Substitutions in a minibinder against the toxin RelE

The surface covered by the binder lay on RelE, an addiction module toxin from Gammaproteobacteria. It comprised a strand near the target's N-terminus, the helices beside that strand, and a largely nonpolar patch where the sheet met the C-terminal helix. The 64-residue minibinder paired its third strand with the target strand and laid its first helix across the patch. All structures and outcomes described here are a model's predictions, plausible but not verified by experiment.

Target sequence: MSHAIEFIETPTFTRQIQAIATDDELKELQRTLIAQPDKGDLIQGTGGLRKIRMALGNQGKSGGARVIYFLATAERIYLILAYPKSVKDSLTPAEKAALKTLTHQLKGEVSK

Starting binder sequence: MKITISELKLILKMWEILSGAKSDPDKLSYESKEDEDGILYIKLFPNGDIESKKTVRIRSIPKQ

This is the structural model for those sequences.
């Protein structure tokens, strides 16, 4: 009866998430995004990429990971990157510009 | 769930940007399989090179 949300992982995301989180922790993030798909903050200059923190272990912020995702449609979410903030603080301007072109094209593909 | 070859090429280009790798999208081939939990795995072979295999994982979760 209910609709489903498709979570499409880049190869980079899958390798990263498997190194830092359990599958149950990933499913919890996915449930959070089903309830509030736009909860993550927009990343300027990317054409709609968002960042959201994923709690790992106890204490919330300690050992947490940053997840970069793209809300392409209400039912299609691309999981792009997952990493501890200490590994990468932010996307570079060059990365943002290149990803902006791709998110624009991807949105066009999935909206047809 | 249907994913197009154009969509897969865009996902591969995201991987290239984020990893610094390079591929030839005109040589891209792929195959797919679904496991017992309904998770879809799409194996990409950039440049036709089996050693460069990349996997796109897709999970469908009911909106309940």
């Amino acid at each position: 009866m209910s609709h489903a949300i498709e979570f499409i992982e880049t190869p980079t995301f899958t390798r990263q998430i498997q190194a830092i989180a359990t599958d149950d922790e990933l499913k919890e993030l996915q449930r959070t995004l089903i309830a509030q798909p736009d909860k993550g903050d927009l990343i300027q200059g990317t054409g709609g990429l968002r960042k959201i923190r994923m709690a790992l272990g106890n204490q919330g912020k300690s050992g947490g990971a940053r997840v970069i995702y793209f809300l392409a449609t209400a039912e299609r979410i691309y999981l792009i990157l997952a990493y501890p903030k200490s590994v990468k603080d932010s996307l570079t301007p060059a990365e943002k510009a290149a990803l902006k072109t791709l998110t624009h094209q991807l949105k066009g593909e999935v909206s047809k | 769930m249907k994913i197009t070859i154009s969509e897969l090429k865009l996902i591969l280009k995201m991987w290239e940007i984020l990893s610094g790798a390079k591929s030839d999208p005109d040589k891209l081939s792929y195959e797919s399989k679904e496991d017992e939990d309904g998770i879809l795995y799409i194996k990409l072979f950039p440049n036709g090179d089996i050693e460069s295999k990349k996997t796109v994982r897709i999970r469908s979760i009911p909106k309940q």

Each variant was made from the running best, initially the starting binder, and its substitutions were carried forward only if it improved on that design. Substituted residues always belong to the binder.

The first variant was S6→N/R57→H. S6, in the helix, touched target E109, while R57, in the strand, formed a backbone hydrogen bond and a salt bridge with target E9. The predicted effect was to reduce binding. N6 still touched E109, and H57 kept the backbone bond and reached target T14, but lost the salt bridge. Binder R59 turned toward E9, leaving target K27 and Q30. A mostly neutral histidine was probably a poor partner for the glutamate, although neither substitution was tested alone.

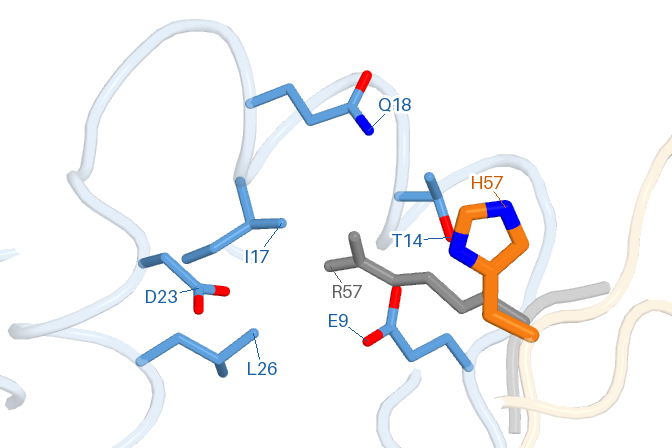
R57→H near target E9, T14 and D23, with the old side chain in gray, the new one in orange and target residues in blue. These views use one predicted model apiece and draw its polar contacts as dashes; a bond that most other predictions lack is treated as absent in the text.

I17→W enlarged a helix residue that rested on target A98 and L102. As a result, predicted affinity held about level, and isoleucine stayed. W17 kept A98 and exchanged L102 for target E95, suggesting that the large ring moved the contact without improving it.

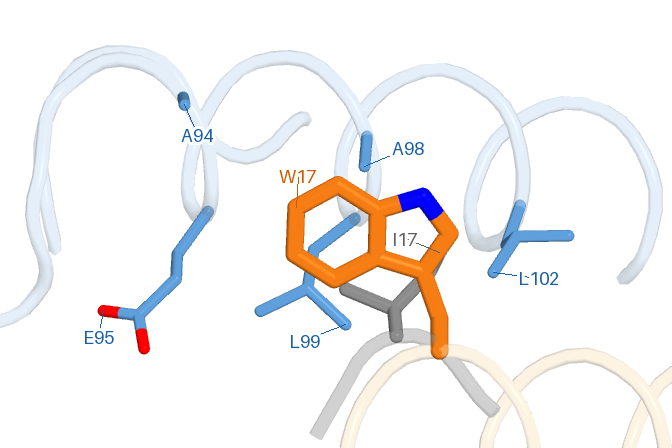
I17→W beside target E95, A98 and L102.

E7→W/K54→V/R59→V/I61→H altered both halves of the interface. E7 formed a salt bridge with target R76 and a hydrogen bond with Y78, and K54 touched target P11. R59 engaged target D23, K27 and Q30, while I61 lay against target F7, Q30 and I34. Introducing all four gave no clear shift in modelled binding, and none was kept. W7 lost the salt bridge but still bonded to Y78 and met target I8, and V54 stayed on P11. V59 retained only its backbone bond to F7, whereas H61 added a hydrogen bond to Q30. Gains may have offset losses.

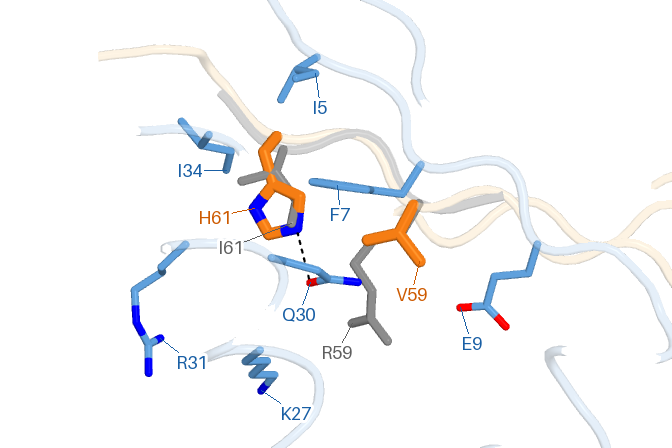
I61→H and R59→V with target F7, K27, Q30 and I34.

L10→I changed the shape of a helix residue lying on target Q105 and L106. When binding was computed, the result was a gain over the running best, and I10 was carried forward. Isoleucine kept both contacts and added target L102, while binder M14 gained target L99. Branching closer to the backbone appeared to fit the leucine-rich face of the target helix more snugly.

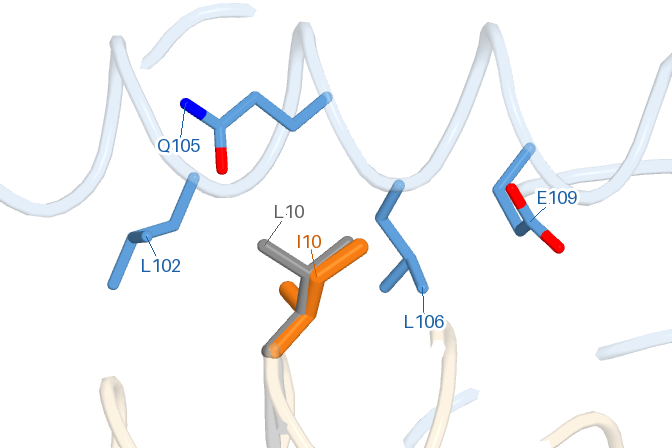
L10→I against target L102, Q105 and L106.

I17→T put a smaller, polar residue at the position touching target A98 and L102. The variant was predicted to bind about as strongly as the running best and was not adopted. T17 touched target L99 instead, so the exact partners of this position seemed to matter little.

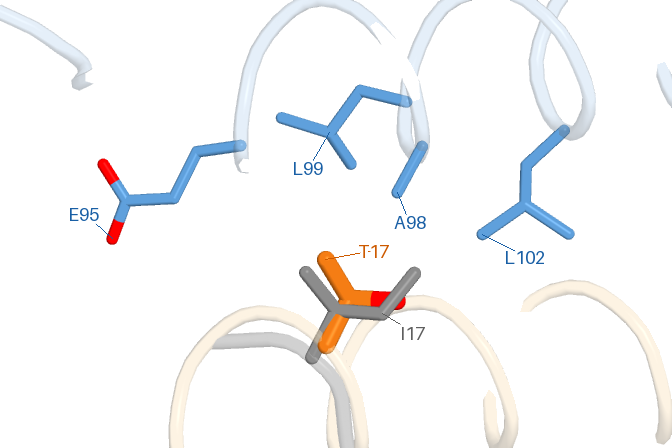
I17→T beside target A98, L99 and L102.

In S6→E/K54→L/R57→Y/K63→H, the first three positions had contacted target E109, P11 and E9, respectively. K63 had a backbone bond to target H3, contacts with A4 and I5, and a salt bridge with E75. Together the substitutions sharply reduced predicted binding and were discarded. E6 placed a negative charge beside E109, and L54 only grazed P11. Y57 hydrogen-bonded to E9 without the former salt bridge or backbone pairing, and H63 touched only target S2. Charge repulsion and loosening at both ends of the strand were plausible contributors.

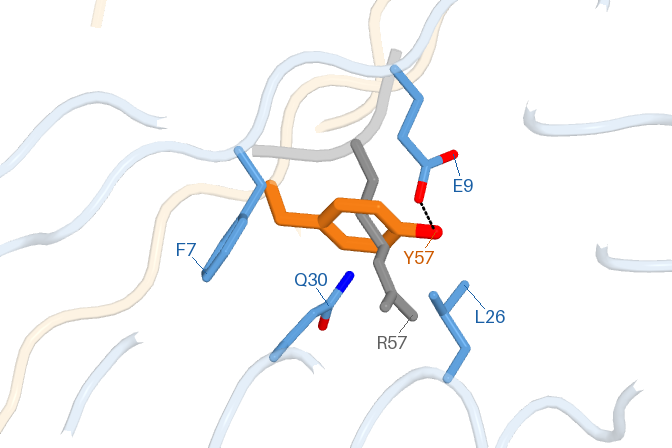
R57→Y near target F7 and E9, with the old binder superimposed on the new pose.

R59→K preserved a positive charge. The arginine formed a salt bridge with target D23 and a hydrogen bond with Q30, and lay against K27 despite their like charges. With this substitution, predicted affinity decreased, so R59 remained. K59 kept only the backbone bond to target F7, and binder W15 lost target P11. Lysine probably lacked the reach and the spread of hydrogen-bond donors needed to span D23 and Q30. Valine had lost the same contacts without a net cost, but alongside substitutions that may have compensated.

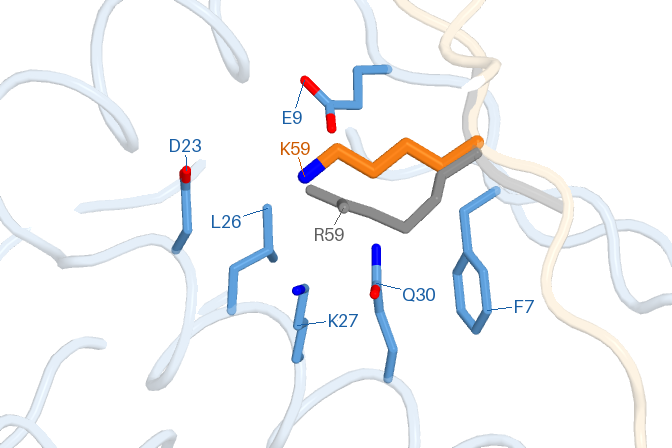
R59→K with target F7, D23, K27 and Q30.

R57→Q removed the charge from the residue paired with target E9. Introducing it brought a decline in modelled binding, and it was dropped. Q57 maintained the backbone bond and the packing but could not form the salt bridge. As in the histidine variant, binder R59 moved toward E9 and away from target K27. This single substitution suggested that E9 was best served by a positive partner at position 57.

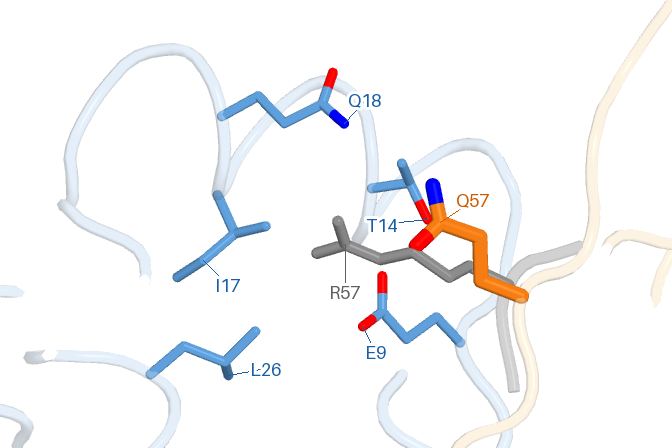
R57→Q near target E9 and T14.

E7→W/I17→V/V56→N/R59→N replaced the salt-bridge partners of target R76 and D23, along with I17 on target A98 and L102 and V56 on target P11. The computed result was a large loss of binding relative to the running best, which stood. The binder shifted, with W7 against target L106, E109 and V110, and V17 against target E95, A98 and L99. Neither asparagine held a lasting contact. W7 had been tolerated in another combination, so weakened strand anchoring was a reasonable, unproven explanation.

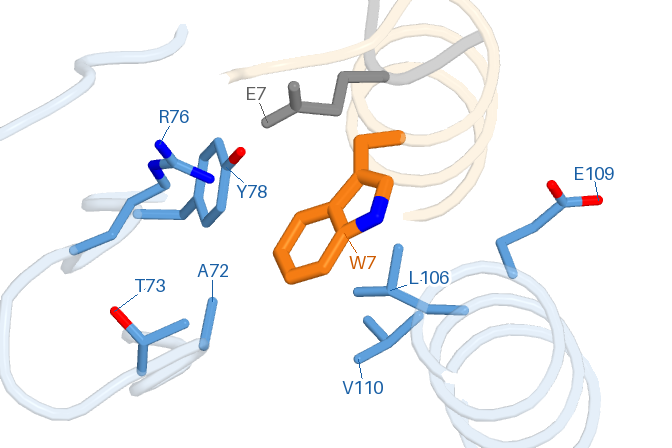
E7→W among target R76, Y78, L106, E109 and V110.

W15→F/S60→D/I61→L/K63→N centred on the end of the binder strand. W15 touched target P11, S60 hydrogen-bonded to target E6, and I61 and K63 paired with the target backbone at I5 and H3. The variant was predicted to bind far less strongly than the running best and was set aside. The binder adopted a different pose, in which F15 touched target T12 and the other three residues had no stable partners. Repulsion between D60 and target E6 may have helped to undo the strand pairing, but no single cause was isolated.

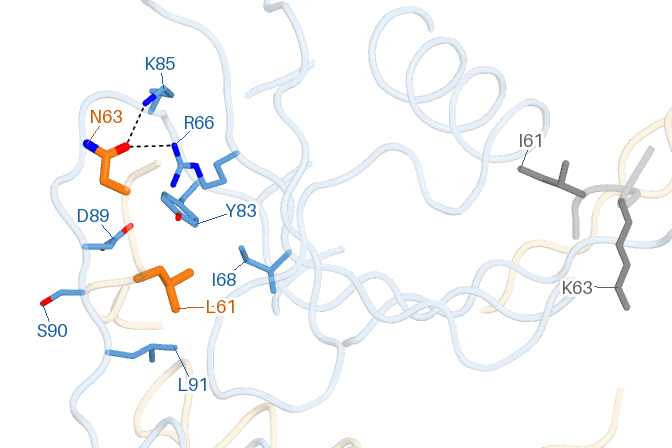
K63→N and I61→L with target R66, Y83 and K85, the old binder superimposed on the new pose.

I17→V trimmed the side chain resting on target A98 and L102. It did essentially nothing to predicted binding, and the running best was unchanged. V17 touched target A98 and L99. Large, polar and small replacements had now all been tolerated, as might be expected near the rim of an interface.

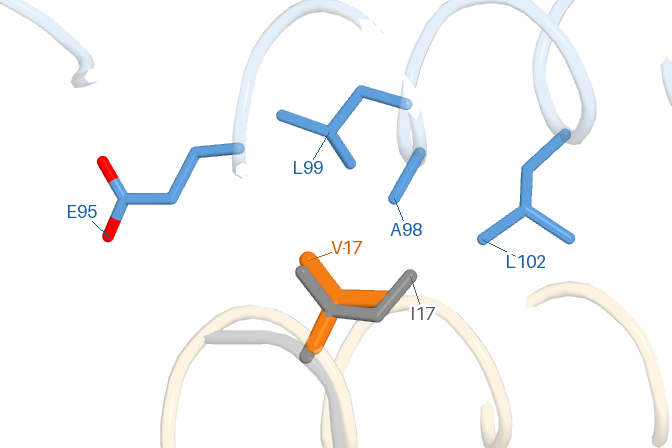
I17→V beside target E95, A98, L99 and L102.

E7→K/M14→G changed two helix residues. E7 bonded to target R76 and Y78, and M14 sat among target I80, L99 and L102. Predicted affinity fell steeply as a result, and neither substitution was kept. K7 faced R76 with a like charge, G14 scarcely reached L102, and binder K2, T4 and S6 also lost contacts. Repulsion, an emptied hydrophobic site and glycine's tendency to destabilize helices could each have contributed.

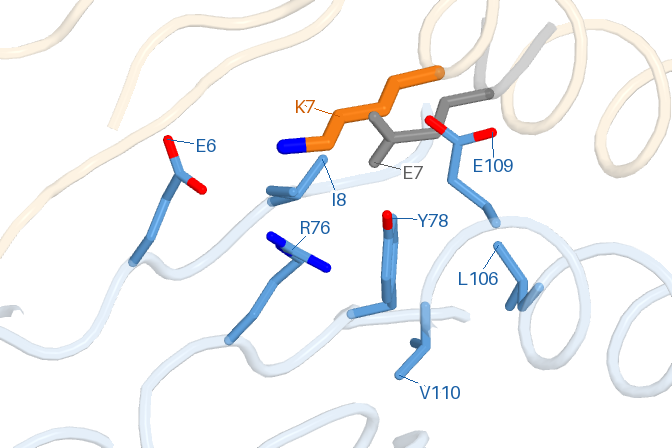
E7→K near target R76, Y78 and V110.

S6→K/I17→V combined a substitution beside target E109 with the trimming of the residue on target A98 and L102. Introducing the pair gave an improvement in modelled binding, and both were carried forward. K6 lay against E109, V17 touched target A98 and L99, and binder L18 gained target T12. Because valine alone had been neutral in the same background, lysine was the likely source of the gain. Its charge presumably complemented E109, although no salt bridge was seen.

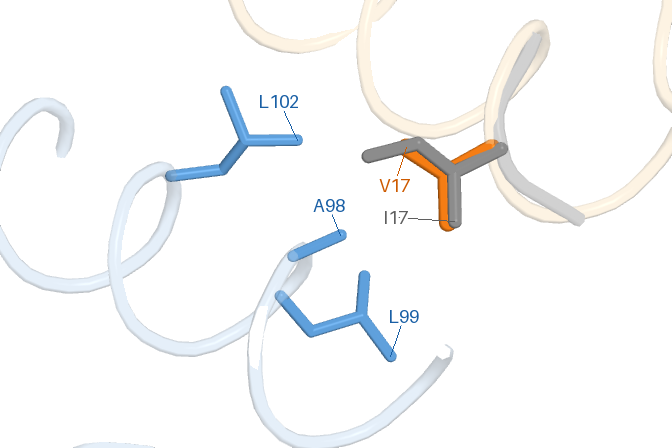
I17→V with target A98, L99 and L102.

In K33→Y/N47→D/E51→S/K54→L, only the loop residue K54 had a steady partner, target P11. K33, in the first strand, and the loop residues N47 and E51 had none. Binding was computed to show a gain over the running best, and all four were retained. L54 still touched P11, the others still made no lasting contact, and binder I3 lost target I8. Leucine is a reasonable neighbour for a proline ring, but the contacts did not explain the gain.

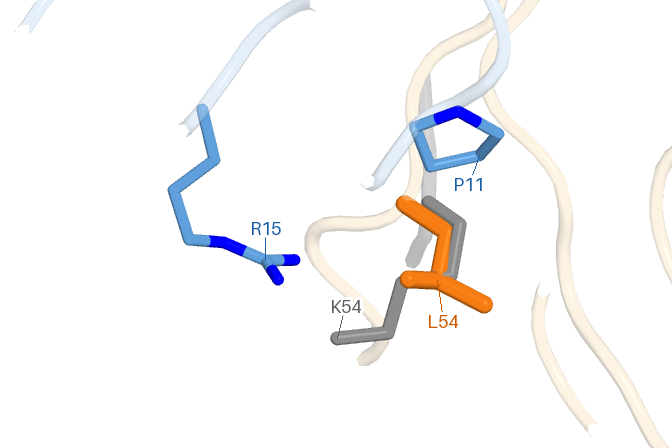
K54→L near target P11 and R15.

I10→K put a charge at the position lying on target L102, Q105 and L106. The variant was expected to bind far less strongly than the running best, so I10 stayed. K10 gained a hydrogen bond to Q105 but lost L102, and binder T4 lost its hydrogen bond to target E109. The new bond probably could not repay the cost of holding a charged group against a nonpolar face.

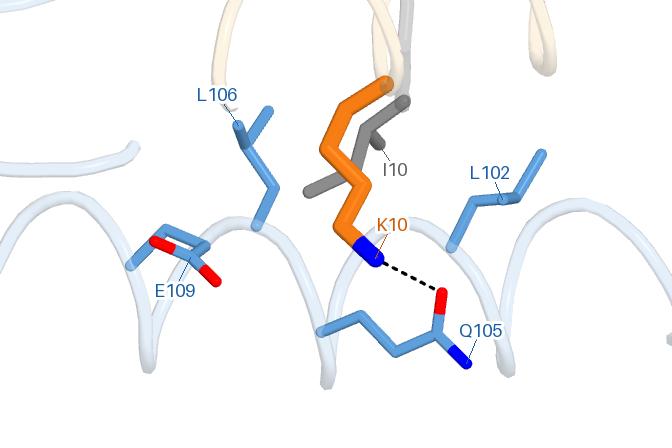
I10→K against target L102, Q105 and L106.

I61→L altered the residue that paired with the backbone of target I5 and nestled against F7, Q30 and I34. Its predicted effect was to reduce binding, and it was not kept. Leucine had the same partners, so the contacts alone did not account for the loss. Isoleucine's β-branched shape, which favors strands, may have suited this position better.

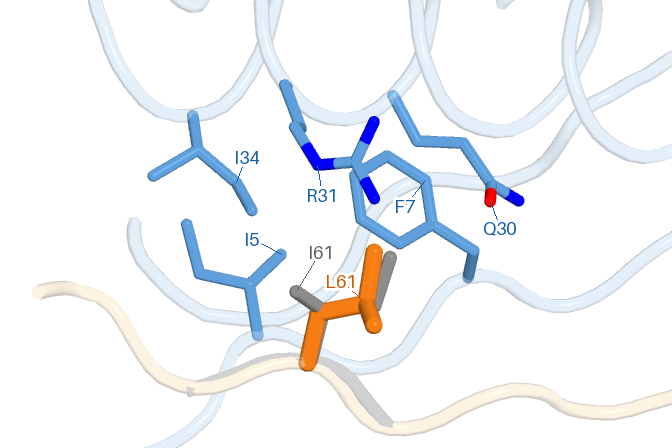
I61→L among target I5, F7, Q30 and I34.

K6→Y/M14→N/V56→A/R59→K changed K6 beside target E109, M14 among target I80, L99 and L102, V56 on target P11, and R59 between target D23 and Q30. As a result, predicted affinity decreased greatly, and the variant was discarded. The binder could not be placed reliably, so no new contacts could be described. R59→K had been unfavorable alone, and a polar residue at the hydrophobic position 14 probably added to the cost.

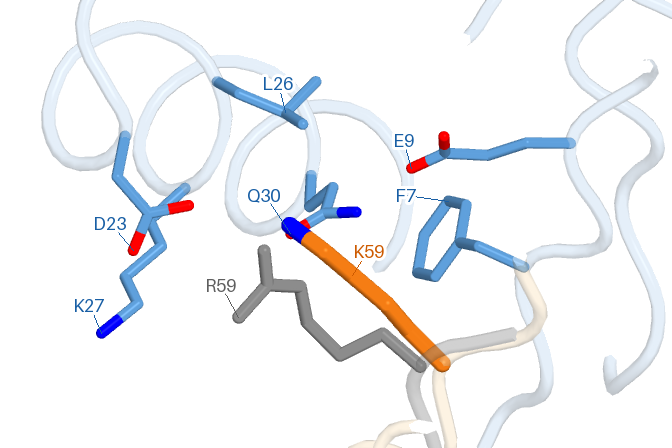
R59→K near target D23, K27 and Q30.

K6→S/I61→N removed the lysine beside target E109 and the isoleucine against target F7, Q30 and I34. Introducing the pair brought a large decline in modelled binding, and both were rejected. S6 still touched E109, while N61 kept its backbone bond, touched F7 and I34, and hydrogen-bonded to Q30. Reverting position 6 probably surrendered the earlier gain, and asparagine may have covered the nonpolar site less well than isoleucine or the larger histidine.

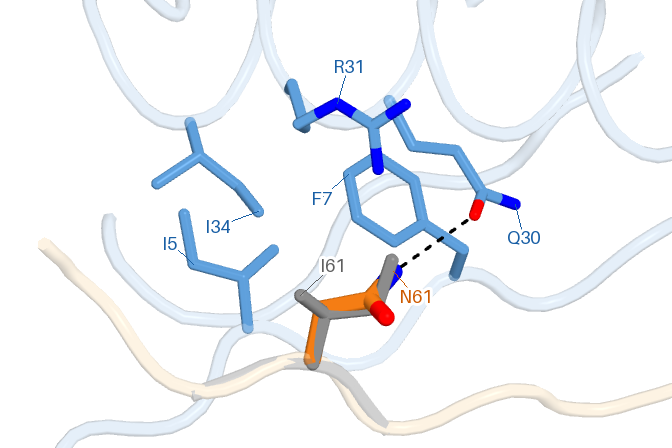
I61→N among target F7, Q30 and I34.

The best design overall carried S6→K/L10→I/I17→V/K33→Y/N47→D/E51→S/K54→L. It was predicted to bind far better than the starting binder, and its interface was modelled with confidence.

Final binder sequence: MKITIKELKIILKMWEVLSGAKSDPDKLSYESYEDEDGILYIKLFPDGDISSKLTVRIRSIPKQ

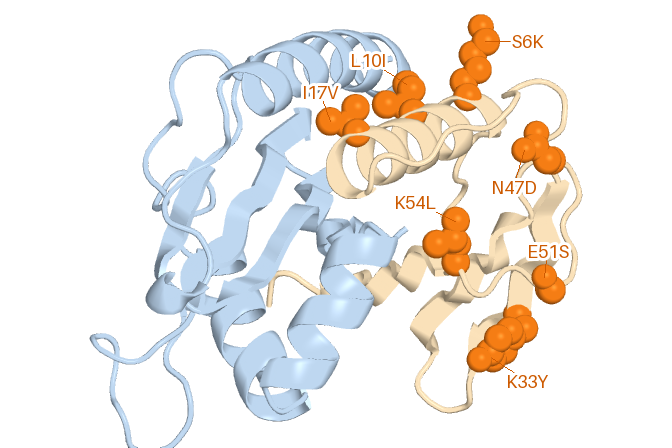
The whole final complex, with the target in pale blue, the binder in pale orange and side chains that differ from the start as orange spheres.

The predictions favored a binder that held both the target's N-terminal strand and its C-terminal helix. On the binder helix, they favored isoleucine at position 10 and a sizeable nonpolar residue such as methionine at 14, together covering target I80, L99, L102 and L106. Beside these, lysine at 6 suited target E109, and glutamate at 7 suited target R76 and Y78, although tryptophan was tolerated there in one combination. Position 17 accepted varied side chains.

Along the binder strand, the predictions favored backbone pairing from positions 57, 59, 61 and 63 to target E9, F7, I5 and H3. The preferred side chains were arginine at 57 for target E9, arginine over lysine at 59 for target D23 and Q30, and isoleucine over leucine at 61 for target F7 and I34. They disfavored lysine at 10 and loss of the charge at 57. On the less direct evidence of combined substitutions, they also disfavored small or polar residues at 14, like charges facing target R76 or E109, and changes that unpaired the end of the strand.